The target was the bacterial endolytic peptidoglycan transglycosylase RlpA.

Its sequence was: MRRLTALLMLSGLLAGCSGLPFGGGVPGDYRAEGKASYYGKAHHGNKTASGERFDQNALTAAHRTLPFGTRVKVTNLNNDRSVVVRINDRGPFARGRIIDVSRKAAESLDMIRSGVVPVRVESLK

The starting minibinder was: MKYKGTIGDNLPIEFPEPPSKNEFGDLIVPAKVKFQGKWYYDHFTEEEFRSQMSKEAVEAVLQ

Here is the predicted structure of the unmutated complex.
């Protein structure tokens, strides 16, 4: 409990606003920039870290630390397209990558051909 | 038998499956990475793999 509370307090400084709310997921705003990739078709049906099976047609993503169930907006910085995904898996671990999205999300971001794109990730709660 | 090493902040990494190609012919390297005591599946593009793993790992996995 105290360790989670301390993490929540640290998150409050990132928004530049005082009085950030406490929540069950990411408290206040999460915002980061990095690279995104997407899962291939061969991963469809495999068990994710949350225990949920990966469905390439669902709007989901992997993140190293955000709680499962967290919803984030992912913006492809090359074209300004965005999509909301739900975190249900862990990873990615390649340096510079901060999120891997489902194929459906990658289609919405127009990133299927390029494979890896720069993104901004922002929590929606 | 398989190459074993680390990635990022000394996270153990293994390559239990051979590289495969996606629908565009791009090489994708499946991996598993140990993070906070658990193993998770991940994948690497060829560019990421070649740039982030040692030359020895690249030769062992990509032949």
């Amino acid at each position: 409990m105290r360790r989670l509370t301390a993490l929540l307090m640290l998150s409050g400084l990132l928004a530049g606003c005082s009085g950030l709310p406490f929540g069950g997921g990411v408290p206040g705003d999460y915002r980061a920039e990095g690279k995104a990739s997407y899962y291939g078709k061969a991963h469809h049906g495999n068990k994710t870290a949350s225990g949920e099976r990966f469905d390439q047609n669902a709007l989901t993503a992997a993140h190293r630390t955000l709680p499962f169930g967290t919803r984030v907006k992912v913006t492809n910085l090359n074209n300004d397209r965005s999509v909301v995904v739900r975190i249900n898996d862990r990873g990615p671990f390649a340096r510079g990558r901060i999120i891997d999205v489902s194929r459906k999300a990658a289609e919405s971001l127009d990133m299927i051909r390029s494979g890896v794109v720069p993104v901004r990730v922002e929590s929606l709660k | 038998m398989k190459y074993k090493g680390t990635i990022g902040d000394n996270l153990p990494i293994e390559f239990p499956e051979p590289p495969s190609k996606n629908e565009f012919g791009d090489l994708i390297v499946p991996a598993k990475v140990k993070f906070q005591g658990k193993w998770y599946y991940d994948h690497f593009t060829e560019e990421e793999f070649r740039s982030q793993m040692s030359k020895e790992a690249v030769e062992a996995v990509l032949q």

Every structure here was modeled, and every binding outcome was predicted from those models rather than measured.

The first mutant, p.His43Leu in the binder's fifth strand, ranked lower than the starting sequence. The histidine had made hydrogen bonds to target Ser37 and the backbone of target Tyr38. Leucine kept a main-chain hydrogen bond to target Arg97 and leaned against the target's own His43, but its hydrocarbon side chain could not supply those polar links, which probably explained the drop.

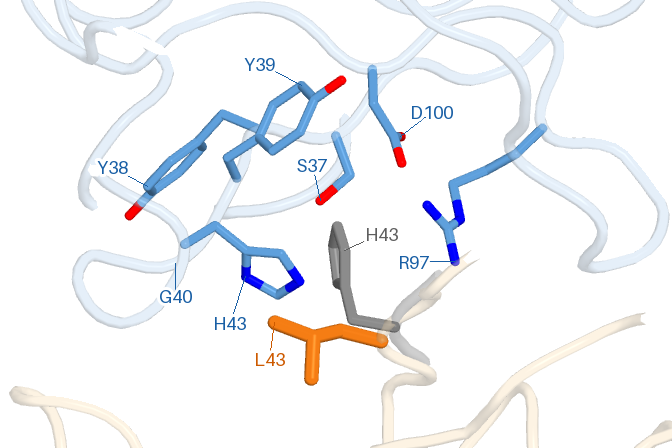
Binder p.His43Leu, old side chain gray and new orange, with target residues including Ser37, Tyr38, His43 and Arg97 in blue. In every panel, a dashed line is a polar contact in that particular model; the description keeps to bonds found in a majority of the models.

One position along, p.Phe44Asp scored below the parent sequence, still the starting design. The phenyl ring had rested on target Ala94, whereas the mutant could not be placed reliably on the target. A charged carboxylate was plausibly a poor substitute at that nonpolar contact.

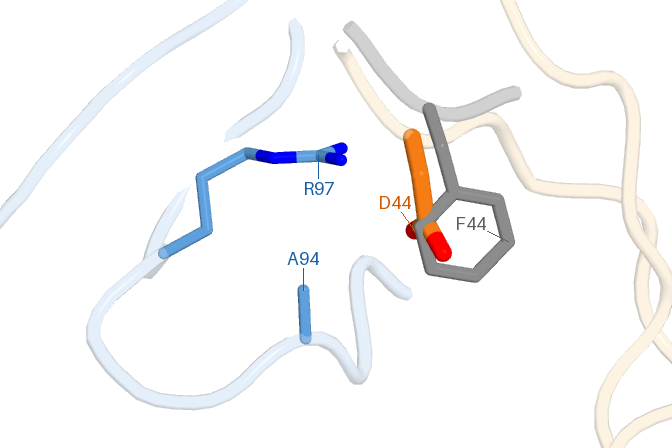
Binder p.Phe44Asp with target Ala94 and Arg97.

A mutant combining p.Tyr41Asn, p.Phe44Leu and p.Gln52Tyr ranked lower too. Binder Tyr41 had lain against target His43, and Phe44 against target Ala94; their smaller successors only grazed the target. In the binder's first helix, Tyr52 preserved glutamine's contacts with target Ala94 and Arg95. Binder His43 also lost its bond to target Ser37. Thinner packing along the strand may have been responsible, though no replacement was isolated.

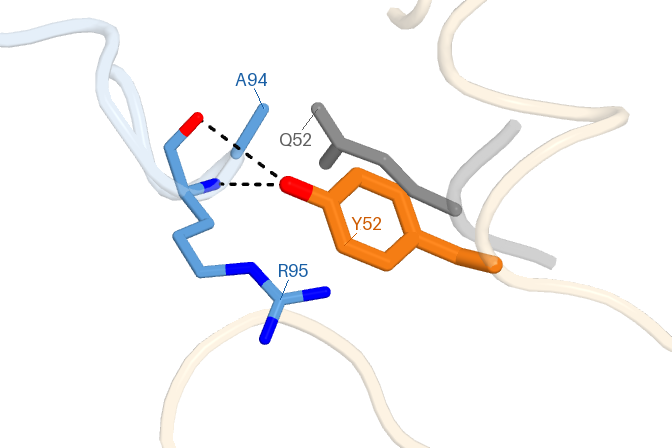
Binder p.Gln52Tyr with target Ala94 and Arg95.

Together, p.Glu23Asn, p.Phe24Val and p.Gln52Glu scored below the parent sequence. In a binder loop, Glu23 had formed a salt bridge with target Arg103 while Phe24 covered target Ile112 and Arg113, and in the helix Gln52 had bonded to the backbone of target Arg95. The mutant gave no dependable complex, so the loop's lost charge and bulk were only candidate explanations.

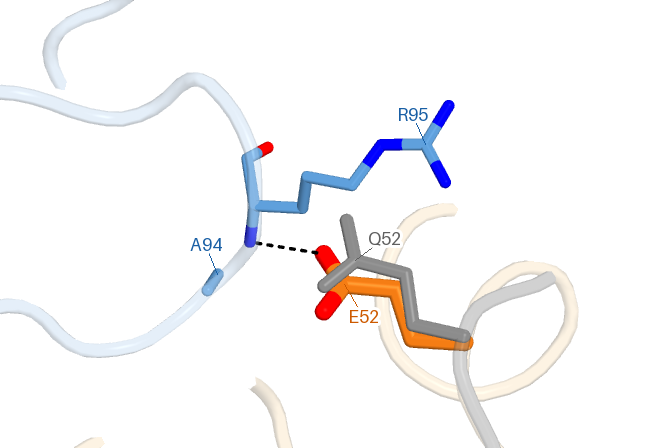
Binder p.Gln52Glu beside target Ala94 and Arg95.

Back in the fifth strand, p.Asp42Ser ranked higher and became the parent sequence. Aspartate had pressed against target Pro92 and Phe93 and bonded to the Phe93 backbone, but it had also held a negative charge near target Asp100. Neutral serine only brushed Pro92 and Phe93, so relief from repulsion seemingly outweighed the lost contact. Neighboring packing shifted as well, with binder Phe44 reaching target Phe93 and binder Leu11 leaving it.

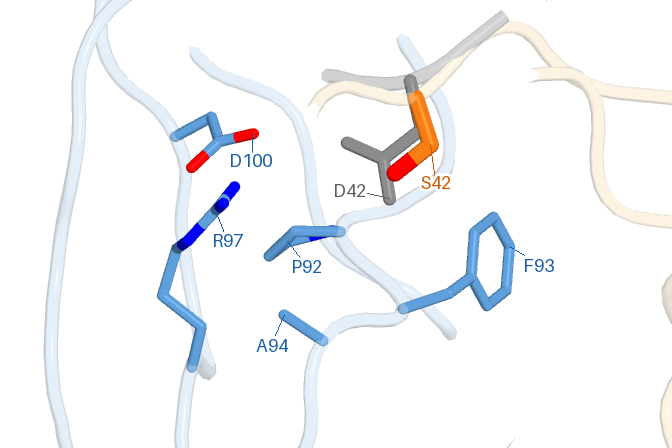
Binder p.Asp42Ser with target Pro92, Phe93, Ala94, Arg97 and Asp100.

On this background, p.His43Arg scored below the parent sequence. Arginine kept the main-chain bond to target Arg97, lay against target Tyr39 and His43, and formed a salt bridge with target Asp100. Yet it gave up histidine's hydrogen bond to target Ser37 and its packing against Arg97. The compact ring's fit to Ser37 apparently mattered more than an added charge pair.

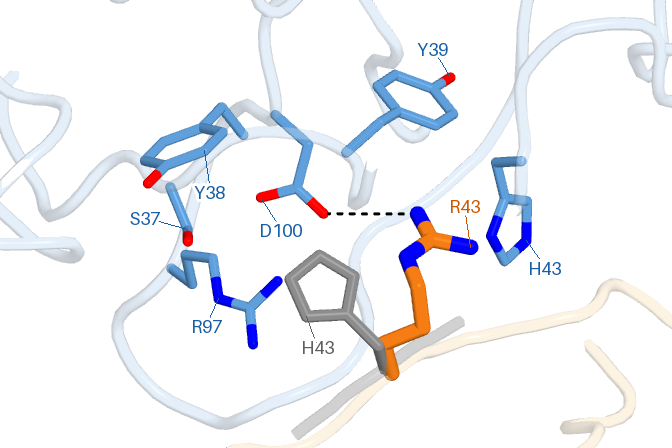
Binder p.His43Arg among target Ser37, Tyr39, His43, Arg97 and Asp100.

The loop replacement p.Pro16Asp ranked higher and was carried forward. Neither proline nor aspartate touched the target consistently. Elsewhere, binder Asp26 gained a salt bridge with target Arg113, Leu11 returned to target Phe93, and Ser42 bonded to that residue's backbone, while some packing by binder Phe35 and Glu48 disappeared. A freer loop, or more negative charge facing an arginine-rich site, might have helped indirectly.

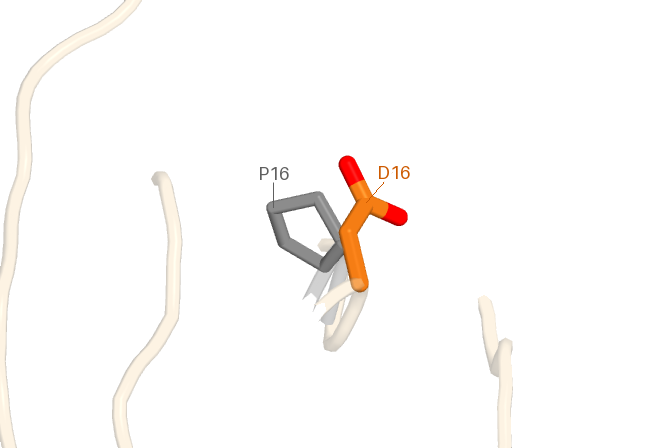
Binder p.Pro16Asp, with no target residue near enough to be drawn.

With p.His43Tyr, the design ranked lower than its new parent sequence. Tyrosine retained only the main-chain bond to target Arg97, and nearby binder Tyr41 and Ser42 lost contacts too, perhaps disturbed by the larger ring. Leucine, arginine and tyrosine had all forfeited the bond to target Ser37, which suggested that histidine's particular shape and hydrogen bonding suited this spot.

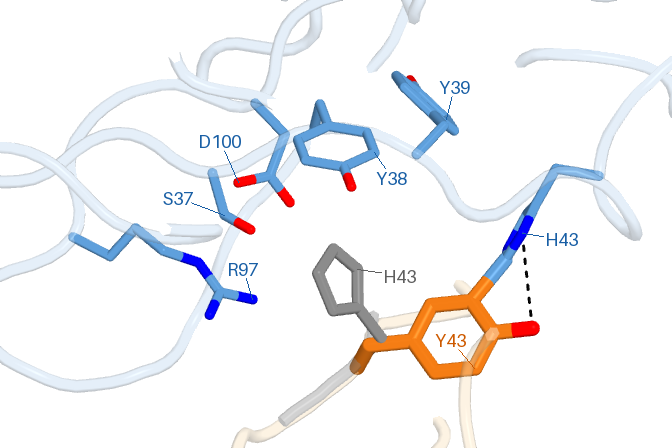
Binder p.His43Tyr with target Ser37, Tyr38, Tyr39, His43 and Arg97.

The reversion p.Ser42Asp scored below the parent sequence. Serine had contacted only target Phe93. Aspartate added packing with target Pro92, a hydrogen bond to the Ala94 backbone and a salt bridge with Arg97, but again sat close to target Asp100, and binder His43 stopped packing against Arg97. The exchange had now favored serine in both directions, consistent with a repulsion that richer contacts did not repay.

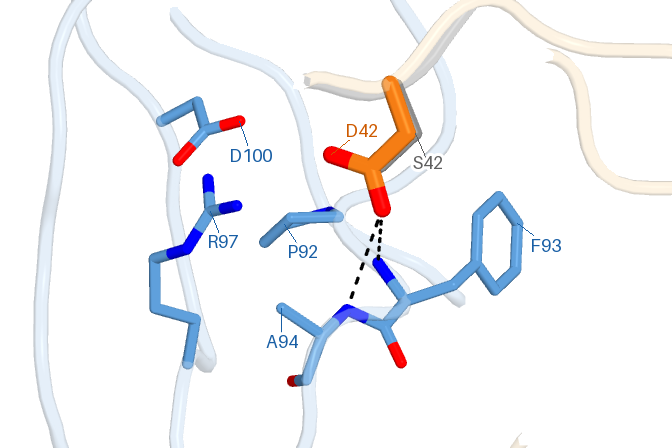
Binder p.Ser42Asp amid target Pro92, Phe93, Ala94, Arg97 and Asp100.

In the same strand, p.Tyr40Thr ranked about level with the parent sequence, which was retained. Tyrosine had spanned target Ala49, Arg90 and Phe93, and the shorter threonine still reached Arg90 and Phe93. Binder Lys38 picked up a hydrogen bond to the Ala49 backbone and binder Phe35 met Arg90, while Ser42 lost its bond to target Phe93. Gains and losses appeared to cancel.

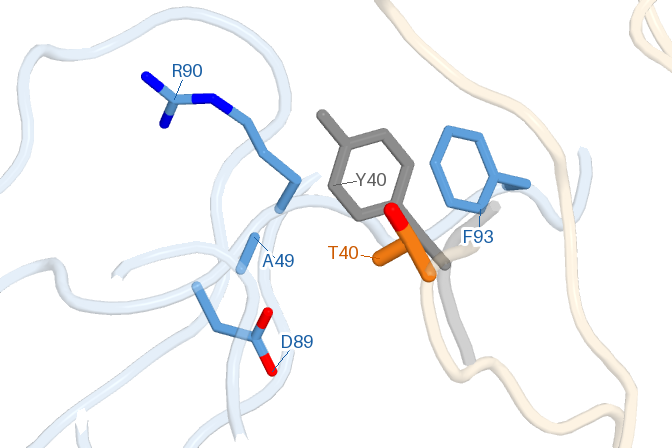
Binder p.Tyr40Thr with target Ala49, Asp89, Arg90 and Phe93.

The combination of p.Tyr40Phe, p.Tyr41Phe and p.Glu48His scored far below the parent sequence, and its position on the target was uncertain. Both tyrosines had provided packing, Tyr41 against target Tyr39 and His43, and Glu48 in the first helix had formed a salt bridge with target Arg97. Since position 40 had tolerated threonine, suspicion fell more on the lost Glu48 charge or Tyr41 hydroxyl, but the effects could not be separated.

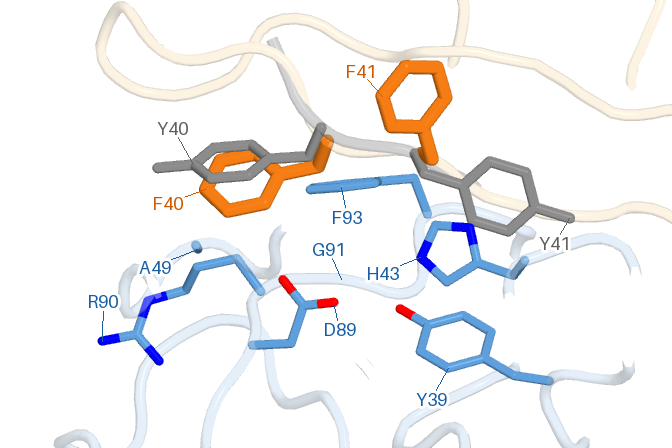
Binder p.Tyr40Phe and p.Tyr41Phe, overlaid on the earlier design's pose, with target Tyr39, His43, Ala49, Arg90 and Phe93.

In the third strand, p.Ser20Glu left the ranking essentially unchanged, and the parent sequence stayed. Serine had made no lasting contact, and the longer glutamate merely skimmed target Ala42, which offered no opposite charge. Binder His43 gained a bond to the backbone of target Tyr38, without evident benefit.

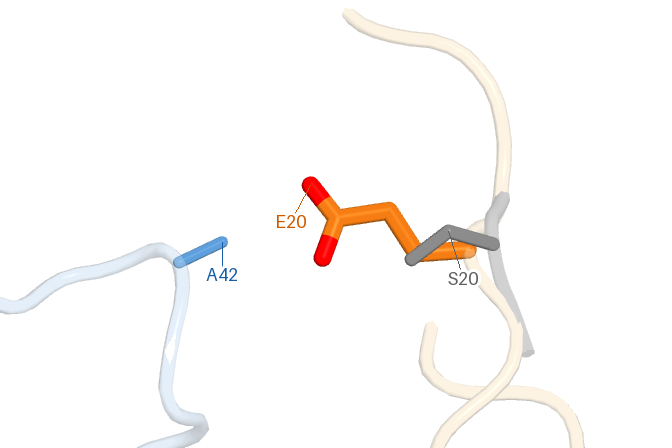
Binder p.Ser20Glu near target Ala42, with the old binder overlaid on the new pose.

The mutant carrying p.Ser42Phe, p.Phe44Val and p.Gln52Tyr ranked far lower than the parent sequence. The original residues had together engaged the target loop from Phe93 to Arg95, through packing and hydrogen bonds to its backbone. No trustworthy arrangement emerged afterward. Crowding at binder position 42 and the missing ring at 44 were both plausible causes, neither tested alone.

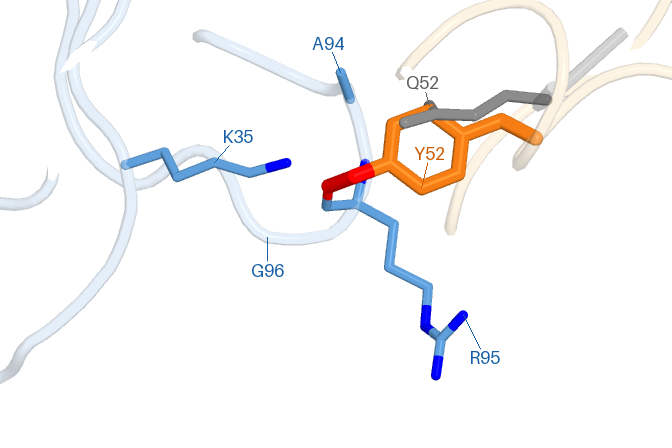
Binder p.Gln52Tyr with target Lys35, Ala94, Arg95 and Gly96.

Combining p.Ser20Glu, p.Tyr40Thr and p.Met53Leu gave a mutant that scored above the parent sequence, and all three replacements were kept. Glu20 again skimmed target Ala42, and Thr40 again met target Arg90 and Phe93, with the same adjustments by binder Lys38 and Phe35. Loop position 53 had no persistent target contact as methionine or leucine. Because the first two replacements had each been neutral alone, the gain presumably came from Leu53 or from the combination; the contacts did not explain it.

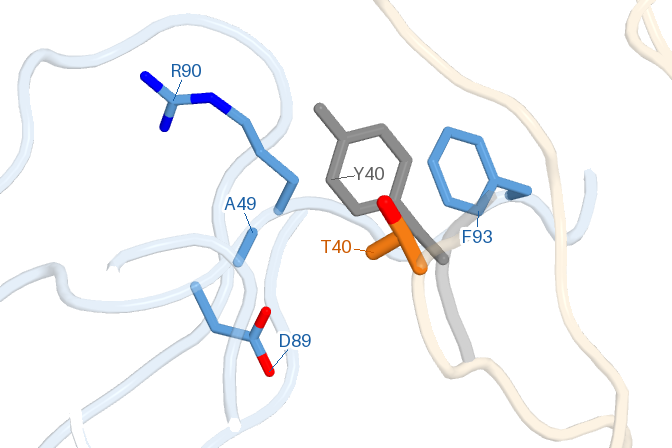
Binder p.Tyr40Thr beside target Ala49, Asp89, Arg90 and Phe93.

In the first strand, p.Thr6Lys scored on a par with this parent sequence and was not adopted. Neither residue engaged the target steadily, so the added positive charge apparently had little to act on.

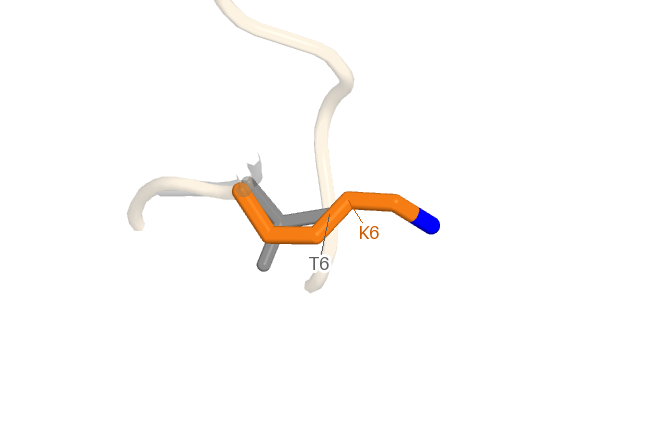
Binder p.Thr6Lys, with no target residue within drawing range.

The loop replacement p.Pro18Glu ranked higher and joined the parent sequence. Neither side chain held a stable contact with the target, and the unchanged interface contacts offered no explanation. As at position 16, an acidic residue had displaced a proline, so loop freedom or long-range attraction to the target's arginines was a possibility.

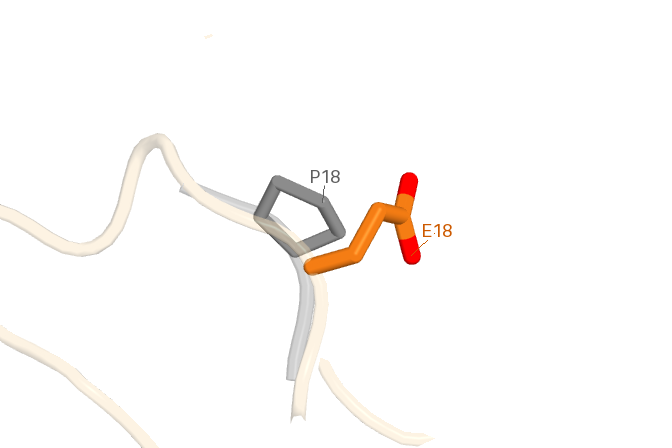
Binder p.Pro18Glu, with no target residue close enough to appear.

In another loop, p.Gln36Asp ranked about the same as the parent sequence and was left out. Glutamine had only glanced off target Arg64 and Arg90. Aspartate, although opposite to them in charge, made no sustained contact, perhaps because it was too short.

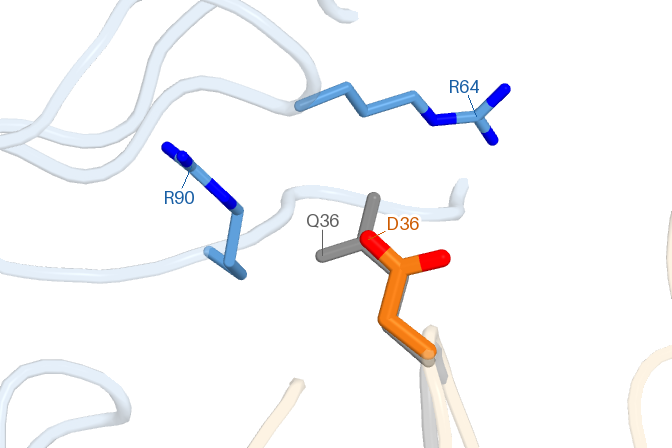
Binder p.Gln36Asp with target Arg64 and Arg90.

The best design therefore carried p.Pro16Asp, p.Pro18Glu, p.Ser20Glu, p.Tyr40Thr, p.Asp42Ser and p.Met53Leu. It ranked far higher than the start, and its interface was predicted with confidence.

Its sequence was: MKYKGTIGDNLPIEFDEEPEKNEFGDLIVPAKVKFQGKWTYSHFTEEEFRSQLSKEAVEAVLQ

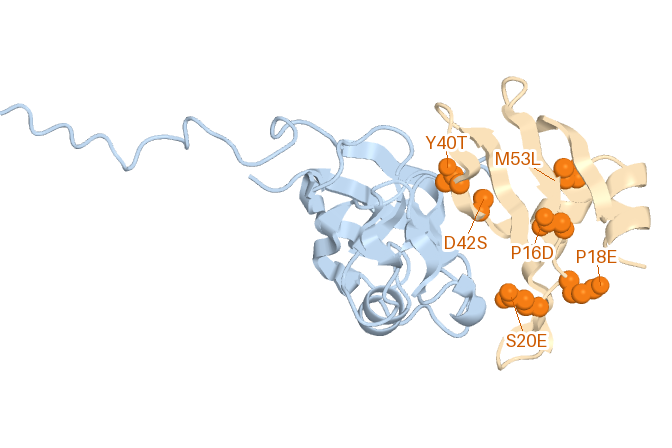
The whole final complex, with the target pale blue, the binder pale orange and side chains differing from the start as orange spheres.

So what did this target want? The predictions favored a largely nonpolar surface around target Phe93 and Ala94, supplied by binder Leu11, Val33, Phe35 and Phe44, with either threonine or tyrosine at 40. Along the fifth strand, they favored histidine at 43, bonded to target Ser37, and a small neutral residue at 42, near target Asp100. Binder Tyr41 lay against target Tyr39 and His43, and Lys38 bonded to the backbone of target Ala49.

Around that center, binder Glu23 and Glu48 paired with target Arg103 and Arg97, Phe24 covered target Ile112 and Arg113, and Gln52 bonded to the backbone of target Arg95. These residues, like Tyr41, were changed only in groups, so their individual requirements remained uncertain. Away from the interface, acidic residues were preferred to proline at 16 and 18. The predictions disfavored a negative charge at 42, replacement of binder His43 even when new contacts appeared, and every mutant that lost the aromatic ring at 44.